The starting design was a nanobody against a DUF3316 domain-containing protein from an unclassified Vibrio. All structures and binding effects here are model predictions and should not be taken as experimental findings.

Target: MKTLLTIAMTGLVLSTSVFAGTSLLKSETEFRSEGYATQDQAYEAGFDIADELKAASNSQLKFQLPTTLNGQIQKVAIEEVEVSLEEFSAQRGEVQYRAIVDVDYSYTVKESNNS

Starting design: QVQLQESGGGLVQAGGSLRLSCAASGTTFILASKGWYRQAPGKEREFVATIGIGGKTDYADSVKGRFTISRDNAKNTVYLQMNSLKPEDTAVYYCAVELNYRGGPTYWGQGTQVTVSS

Modelled complex:
Amino acid sequence: MKTLLTIAMTGLVLSTSVFAGTSLLKSETEFRSEGYATQDQAYEAGFDIADELKAASNSQLKFQLPTTLNGQIQKVAIEEVEVSLEEFSAQRGEVQYRAIVDVDYSYTVKESNNS
Amino acid sequence: QVQLQESGGGLVQAGGSLRLSCAASGTTFILASKGWYRQAPGKEREFVATIGIGGKTDYADSVKGRFTISRDNAKNTVYLQMNSLKPEDTAVYYCAVELNYRGGPTYWGQGTQVTVSS
Repeated sequence: MKTLLTIAMTGLVLSTSVFAGTSLLKSETEFRSEGYATQDQAYEAGFDIADELKAASNSQLKFQLPTTLNGQIQKVAIEEVEVSLEEFSAQRGEVQYRAIVDVDYSYTVKESNNS
Repeated sequence: QVQLQESGGGLVQAGGSLRLSCAASGTTFILASKGWYRQAPGKEREFVATIGIGGKTDYADSVKGRFTISRDNAKNTVYLQMNSLKPEDTAVYYCAVELNYRGGPTYWGQGTQVTVSS
């Protein structure tokens, strides 16, 4: 019996360099909500964050996402957003939930070409 | 360059009210925790109120029930409504914005003076 192993590539990572110093970079980060008493509240907060990221303008994304500080950021694109929960407790018998919003993004950088 | 500018401070009699505003320029802080801190002369800066990315608010015990933090994301502004002011609320109030990604920076305003006379 032959089993076909499928390698899942859940996003095309394309690194292109255009002459005159434009590079495409890929990165990821996470946003965390405050703690909530219920899972529903935490998920709602997490999906509100995801909705804001998907609706954000290019200029908002440039500021809100970690990028290089040296170079001209041209475009920022959200590739994938995933919401999960983290359960925690700071006091015995009391459980809280925090949303974790994992963000995969790409951006282009225009580099200086010296000598 | 991102700048935070507080406004709405001033002199007010005890029992009075003030509303502080903090407006950001240069970009919109849509995915950040926003807050207010204060510093009285000779004291360390202390927490007053926050509104988190998800909109959850939190307050210092000394201001609960009297102060309300709110935000208007469309105007890139966070507010602090201060009611039933006491002389011990006299301080410079600072707006802070923290980008809540790992390793994200915190931005601070220059502060606005609130003076509560008896």

Numbering is sequential along each chain, with no antibody scheme applied. The binder lay across the target's helices and a neighboring strand. In CDR1, binder L31 sat among target F31, I49, E52 and L53, while I30 rested on target Q60 and Q64. Binder V2, T27, F29, L99 and Y107 gathered around target F63. CDR2 reached target I49, E34 and G35, and binder R102 in CDR3 lay near the like charge of target R32.

The first variant was N100L/Y101R in CDR3, where N100 grazed target E30, F31 and R32, and Y101 packed on target F31, Q64, L65 and P66. As a result, predicted affinity increased, and this became the baseline, the best design so far. The pose shifted: L100 met target I49, while R101 kept F31 and P66 and hydrogen-bonded to the Q64 backbone. Either new contact could have helped.

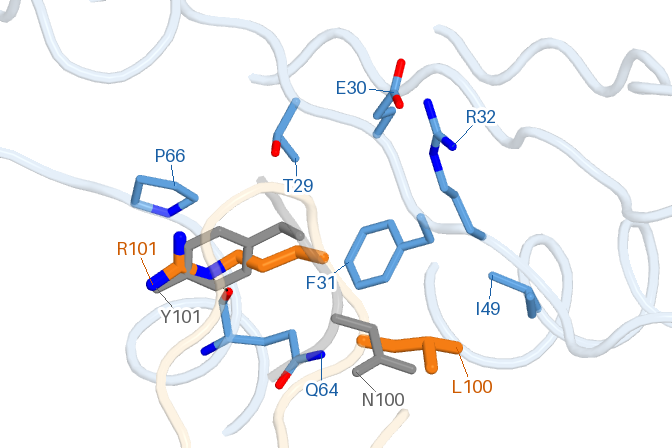
N100L/Y101R near target F31, I49, Q64 and P66, with old side chains gray, new ones orange and target residues blue. Here and below, any dashes link polar atoms that lie close in one sampled model; the text goes by what most predictions agree on, which may be fewer bonds.

T27K/I51P/K56P changed a CDR1 contact with target F63, a CDR2 residue with no steady partner, and a lysine bonded to the target G35 backbone. The variant's predicted engagement faded sharply. No reliable pose emerged, perhaps because two prolines distorted CDR2.

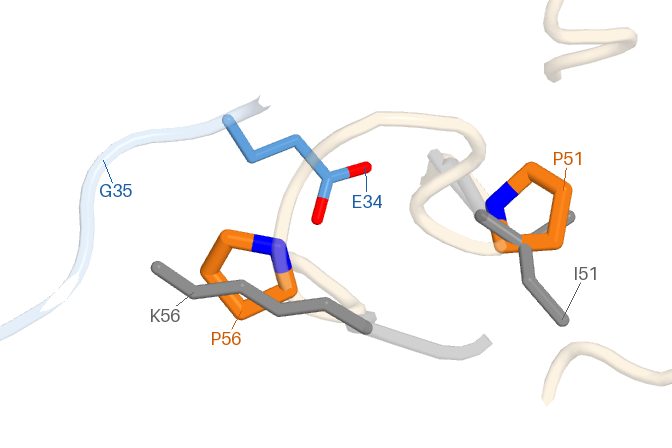
I51P/K56P laid onto the baseline pose, near target E34 and G35.

R101L/R102T replaced both CDR3 arginines, of which R102 now had a salt bridge and a backbone pairing with target E30. Owing to these mutations, the modelled complex weakened. L101 packed on target T29, F31 and P66 but lacked the Q64 bond, T102 held E30 without a salt bridge, and binder L99 left target F63. Extra hydrogen bonds to E30 apparently did not cover those losses.

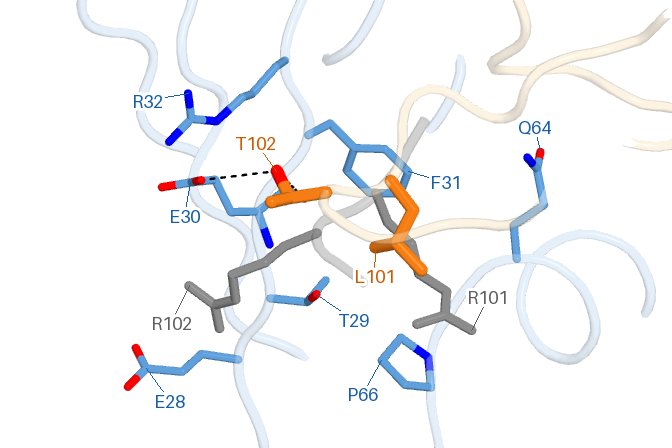
R101L/R102T near target T29, E30, F31, Q64 and P66.

R102Y/Y107S altered the same partner of target E30, along with a tyrosine lying against target F63. It would seem that this left predicted affinity far lower. The model found no dependable pose, possibly because a charge pair and an aromatic contact were removed together.

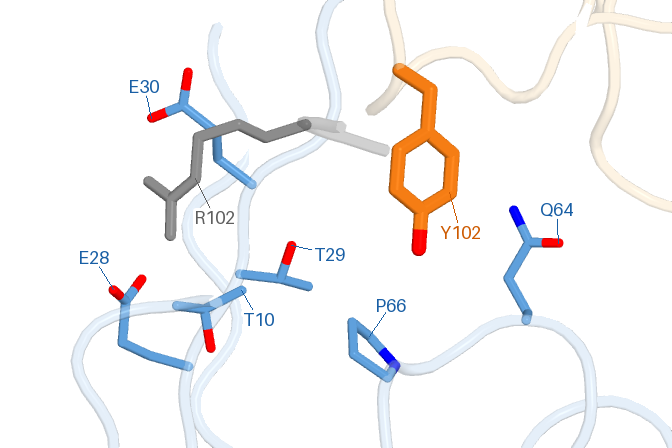
R102Y laid onto the baseline pose, near target E28, T29 and E30.

E98R/L100N reversed a CDR3 charge with no steady target contact and restored asparagine where leucine touched target I49. What this did to predicted binding was strengthen it, and it became the baseline. N100 bonded to the target R32 backbone, binder I53 and G54 gained backbone bonds to target E34, and L99 reached target Q64. R98 still had no steady partner, though its charge may have suited this acidic surface.

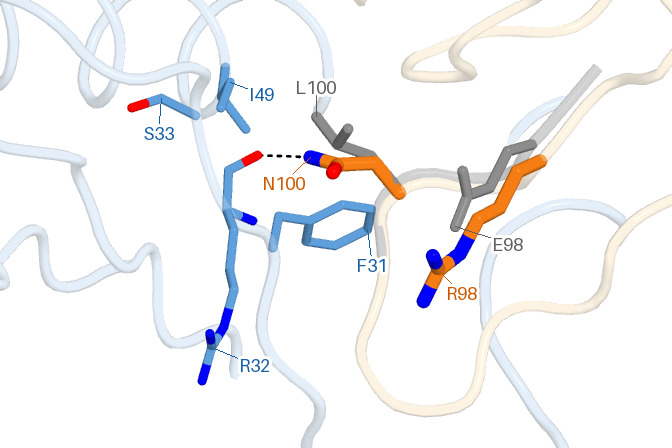
E98R/L100N near target F31, R32, S33 and I49.

I53P/D58N changed the CDR2 isoleucine that bonded to target E34 and packed on I49, plus an aspartate outside the interface. From what the model said, binding likely diminished greatly. P53 only brushed target E34, I49 and E52, and binder I30 and L31 lost their backbone bonds to target Q64. Proline has no backbone NH, which may explain the missing E34 bond.

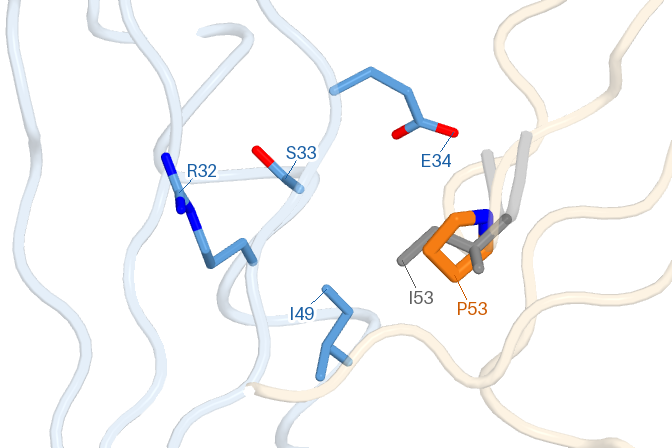
I53P, from I53P/D58N, near target E34 and I49.

T28I/I53P/D58N added a mutation at CDR1 T28, which just skimmed target Q60. Predicted affinity decreased steeply as a result. The variant could not be placed reliably, so isoleucine at 28 offered no rescue here.

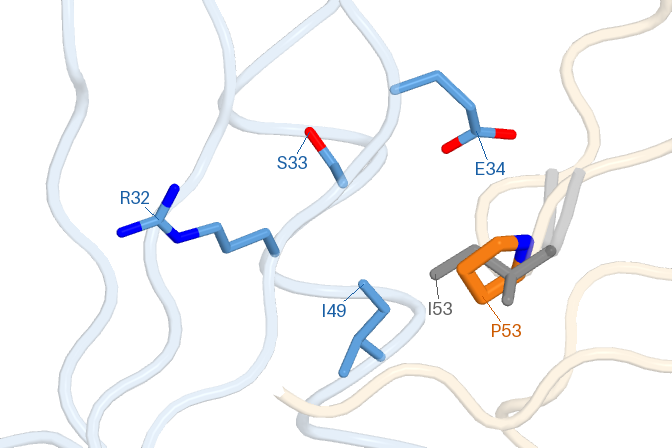
I53P, from T28I/I53P/D58N, near target R32, E34 and I49.

T28P/L99I paired that lightly engaged threonine with the CDR3 leucine resting on target F63 and Q64. Engagement with the target likely fell a long way in the model. With no trustworthy pose, the cause was unclear, though both proline and a beta-branched side chain restrict a loop's backbone.

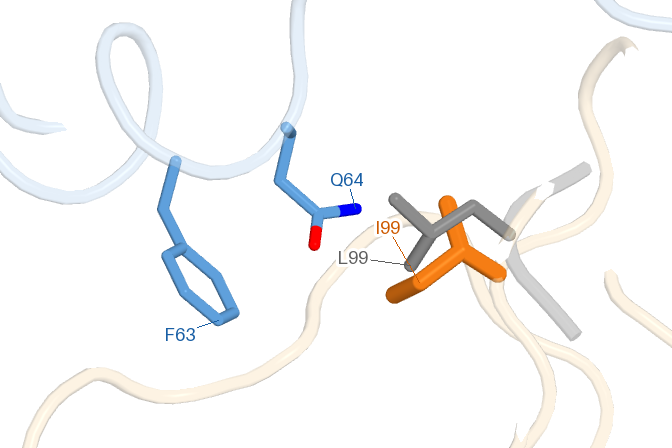
L99I near target F63 and Q64.

L99P/N100S/R101Y rewrote the CDR3 stretch that touched target F63, Q64, R32, F31 and P66. The computed complex weakened greatly, and the pose moved. S100 touched target F31, but P99 and Y101 had no steady contacts, and binder R102 lost its backbone pairing with target E30 and a salt bridge to E28. Proline may have bent the loop away from the strand.

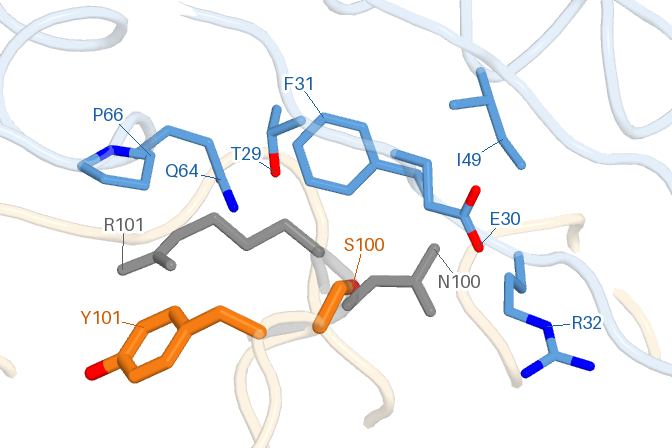
N100S/R101Y near target E30, F31, R32 and P66.

T27V/G54K/N100H changed one residue in each CDR, in contact with target F63, E34 and the R32 backbone respectively. This seemed to leave predicted affinity much lower. V27 kept target F63, and K54 reached A45 and formed a salt bridge with D48, but H100 hardly met the strand. Binder I30 also left target E52, and L99 left Q64. The new charge pair probably could not repay the lost hydrogen bonds and packing.

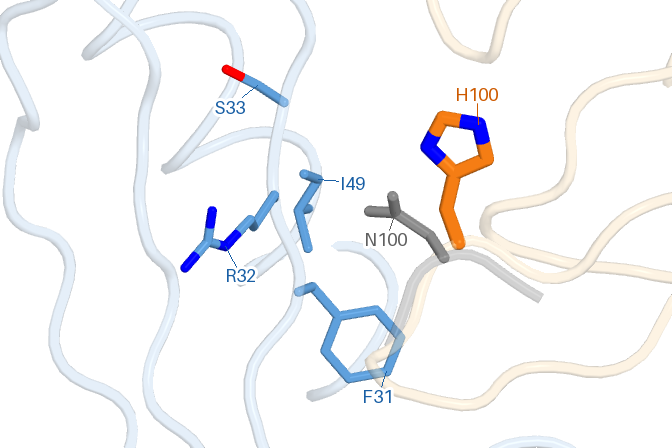
N100H near target F31 and R32.

I30Q/L99T/R101Y replaced three residues that all touched target Q64, with I30 also packing on target E52 and Q60. The effect on predicted binding was to weaken it severely. No credible pose remained, plausibly because two hydrophobic contacts turned polar at once.

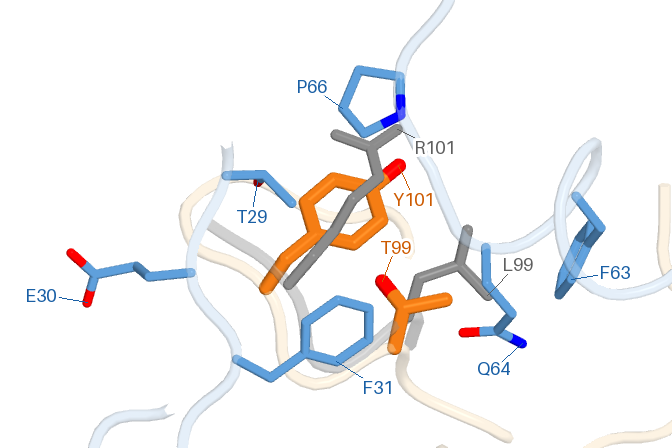
L99T/R101Y near target F31, F63, Q64 and P66.

T28I/I53P revisited the residues beside target Q60 and against target E34 and I49, leaving D58 alone. According to the model, binding likely dropped sharply. Again there was no reliable pose, so D58N was not needed to explain the earlier loss with this pair.

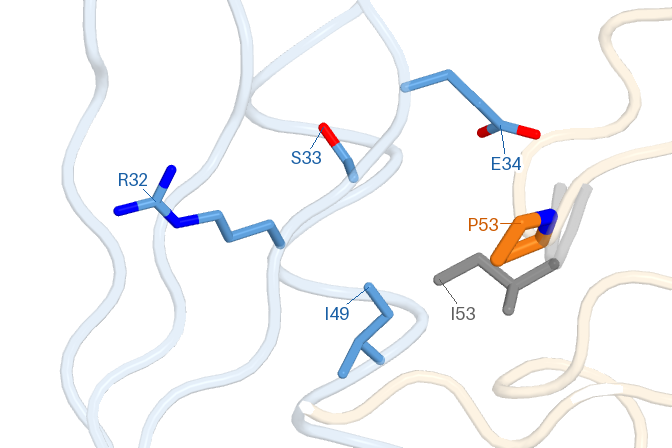
I53P, from T28I/I53P, near target S33, E34 and I49.

T28I/I53P/N100L took the same pair and also replaced the asparagine bonded to the target R32 backbone. As a result, predicted affinity increased, and this became the baseline. L100 packed on target F31 and I49 and paired its backbone with R32, P53 settled on target D48, I49 and E52, and I28 reached target F63. CDR1 gained backbone bonds from G26, T27 and L31 to target Q60, Q64 and E52 respectively, while shedding some earlier contacts. Only N100L separated this from the preceding variant, so leucine was decisive in this background. It may have formed a shared hydrophobic patch with P53 over target I49.

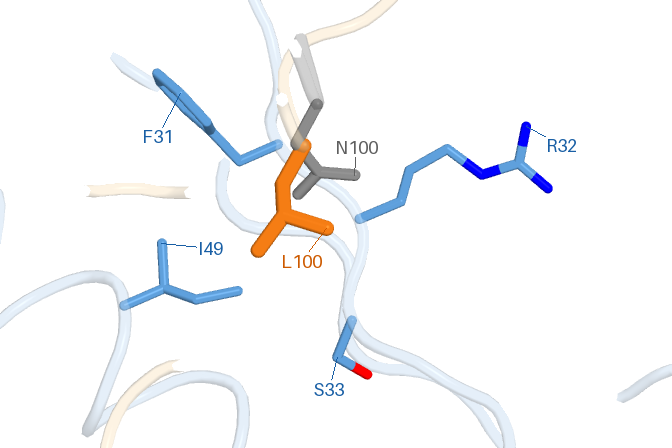
N100L near target F31, R32 and I49.

L31W/L100D/Y107E changed both leucines that covered target F31 and I49, plus a tyrosine now only glancing off target F63. Predicted engagement faded drastically, and no convincing pose was found. A bulky ring and a charge on the hydrophobic patch were both plausible causes, as was adding acids near an acidic target.

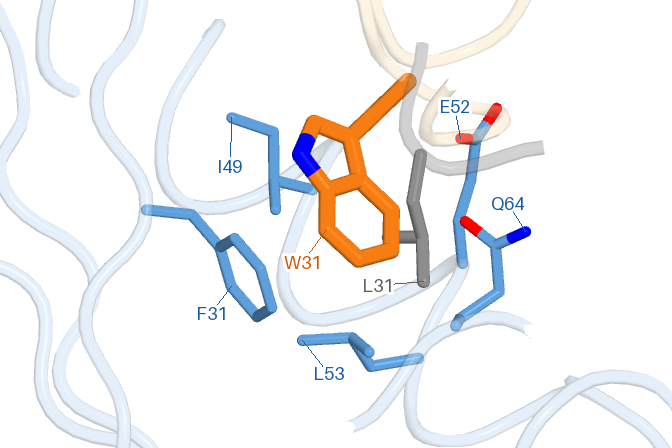
L31W near target F31, I49, E52 and L53.

I28L/R98K made conservative swaps at a contact with target F63 and at the arginine now salt-bridged to target E34. The modelled complex stayed about as strong as before, and the baseline was kept. L28 still packed on target F63, K98 had no steady partner, and binder I30 gained packing on target Q64. The E34 salt bridge therefore looked dispensable, or its loss was offset.

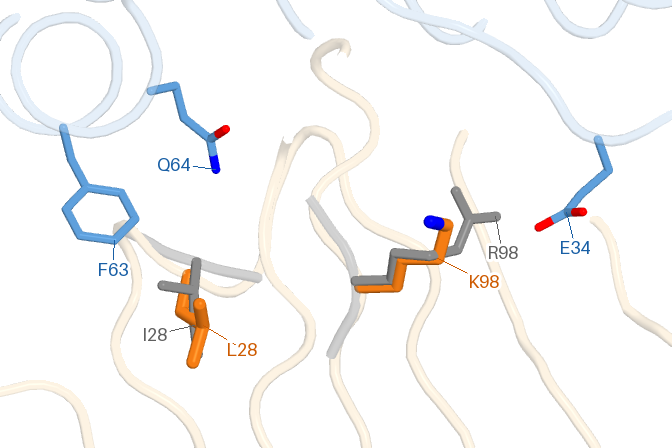
I28L/R98K near target E34, F63 and Q64.

I30L/L31F altered CDR1 where I30 touched target A56, Q60 and Q64, and L31 lay among target F31, I49, E52, L53 and Q64. It would seem that this left predicted affinity lower. L30 added target E52, and the new phenylalanine reached target A56 and L61 but lost I49, while binder R101 left target P66. The ring may have fitted less well than leucine despite its wider reach.

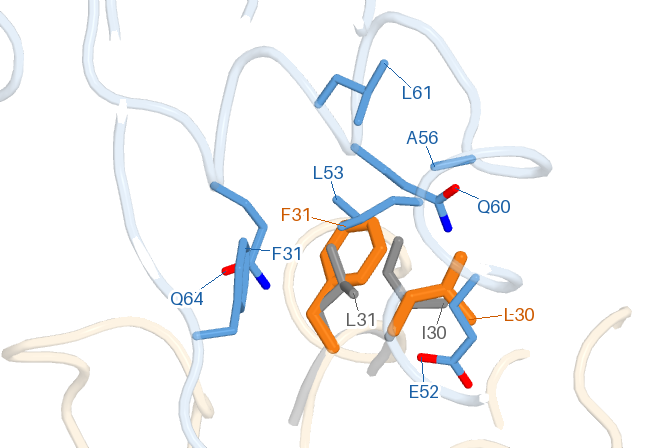
I30L/L31F near target F31, E52, L53, A56 and L61.

L31F/G54R combined the same leucine swap with a mutation at the CDR2 glycine that grazed target D48 and E52. This weakened predicted binding greatly. R54 formed salt bridges with target E44 and D48, but the phenylalanine again missed target I49, P53 left D48, and binder G26 and T27 lost their backbone bonds to the target. As with G54K, a long side chain here may have displaced neighboring contacts, though neither was tested alone.

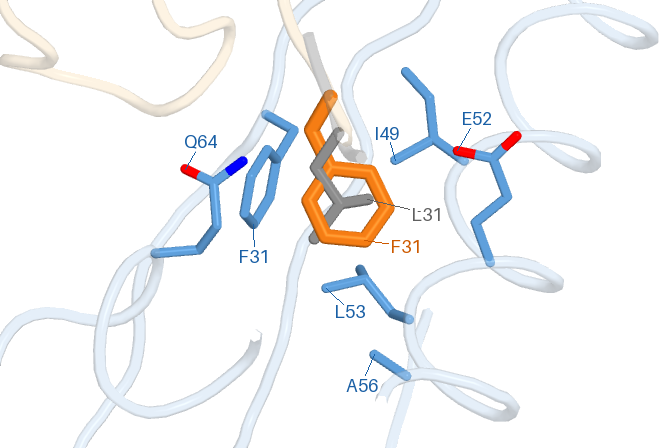
L31F near target F31, I49, E52 and L53.

The best design overall came from the T28I/I53P/N100L variant and carried T28I/I53P/E98R/N100L/Y101R relative to the start. Its predicted binding was far better than the starting design's, with a confidently modelled interface.

Final design: QVQLQESGGGLVQAGGSLRLSCAASGTIFILASKGWYRQAPGKEREFVATIGPGGKTDYADSVKGRFTISRDNAKNTVYLQMNSLKPEDTAVYYCAVRLLRRGGPTYWGQGTQVTVSS

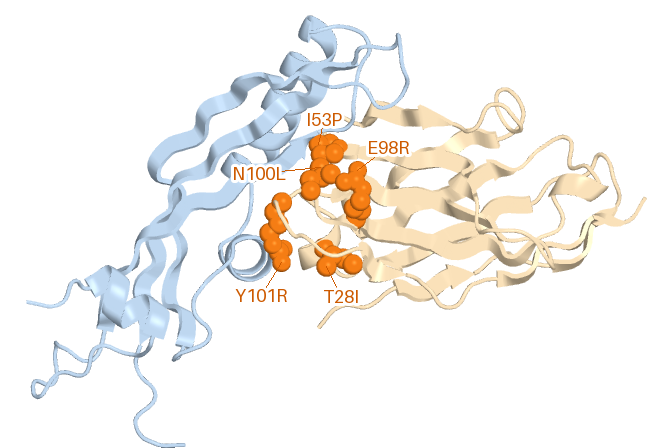
The final complex, with the target pale blue, the binder pale orange and side chains that differ from the start as orange spheres.

The predictions favored aliphatic cover for target F31 and I49, supplied by binder L31 and L100 with P53 alongside. These choices were coupled: proline at 53 paid off only in the variant that also had L100, and an earlier baseline did well with N100. On the helix carrying target Q60, F63 and Q64, they favored I30, isoleucine or leucine at 28, and backbone hydrogen bonds from CDR1. Along the strand, they favored CDR3 backbone pairing with target E30 and R32, with R101 reaching Q64 and R102 meeting E30. Position 98 appeared to accept either arginine or lysine.

The predictions disfavored variants with aromatics at binder 31, long basic side chains at 54, replacements for L99, R101 or R102, acids at 100 and 107, or prolines at 28, 51, 56 or 99. Those mutations all came in combinations, so each warning is tentative. Overall, the model preferred close packing and backbone hydrogen bonds to extra salt bridges at the edge of the site.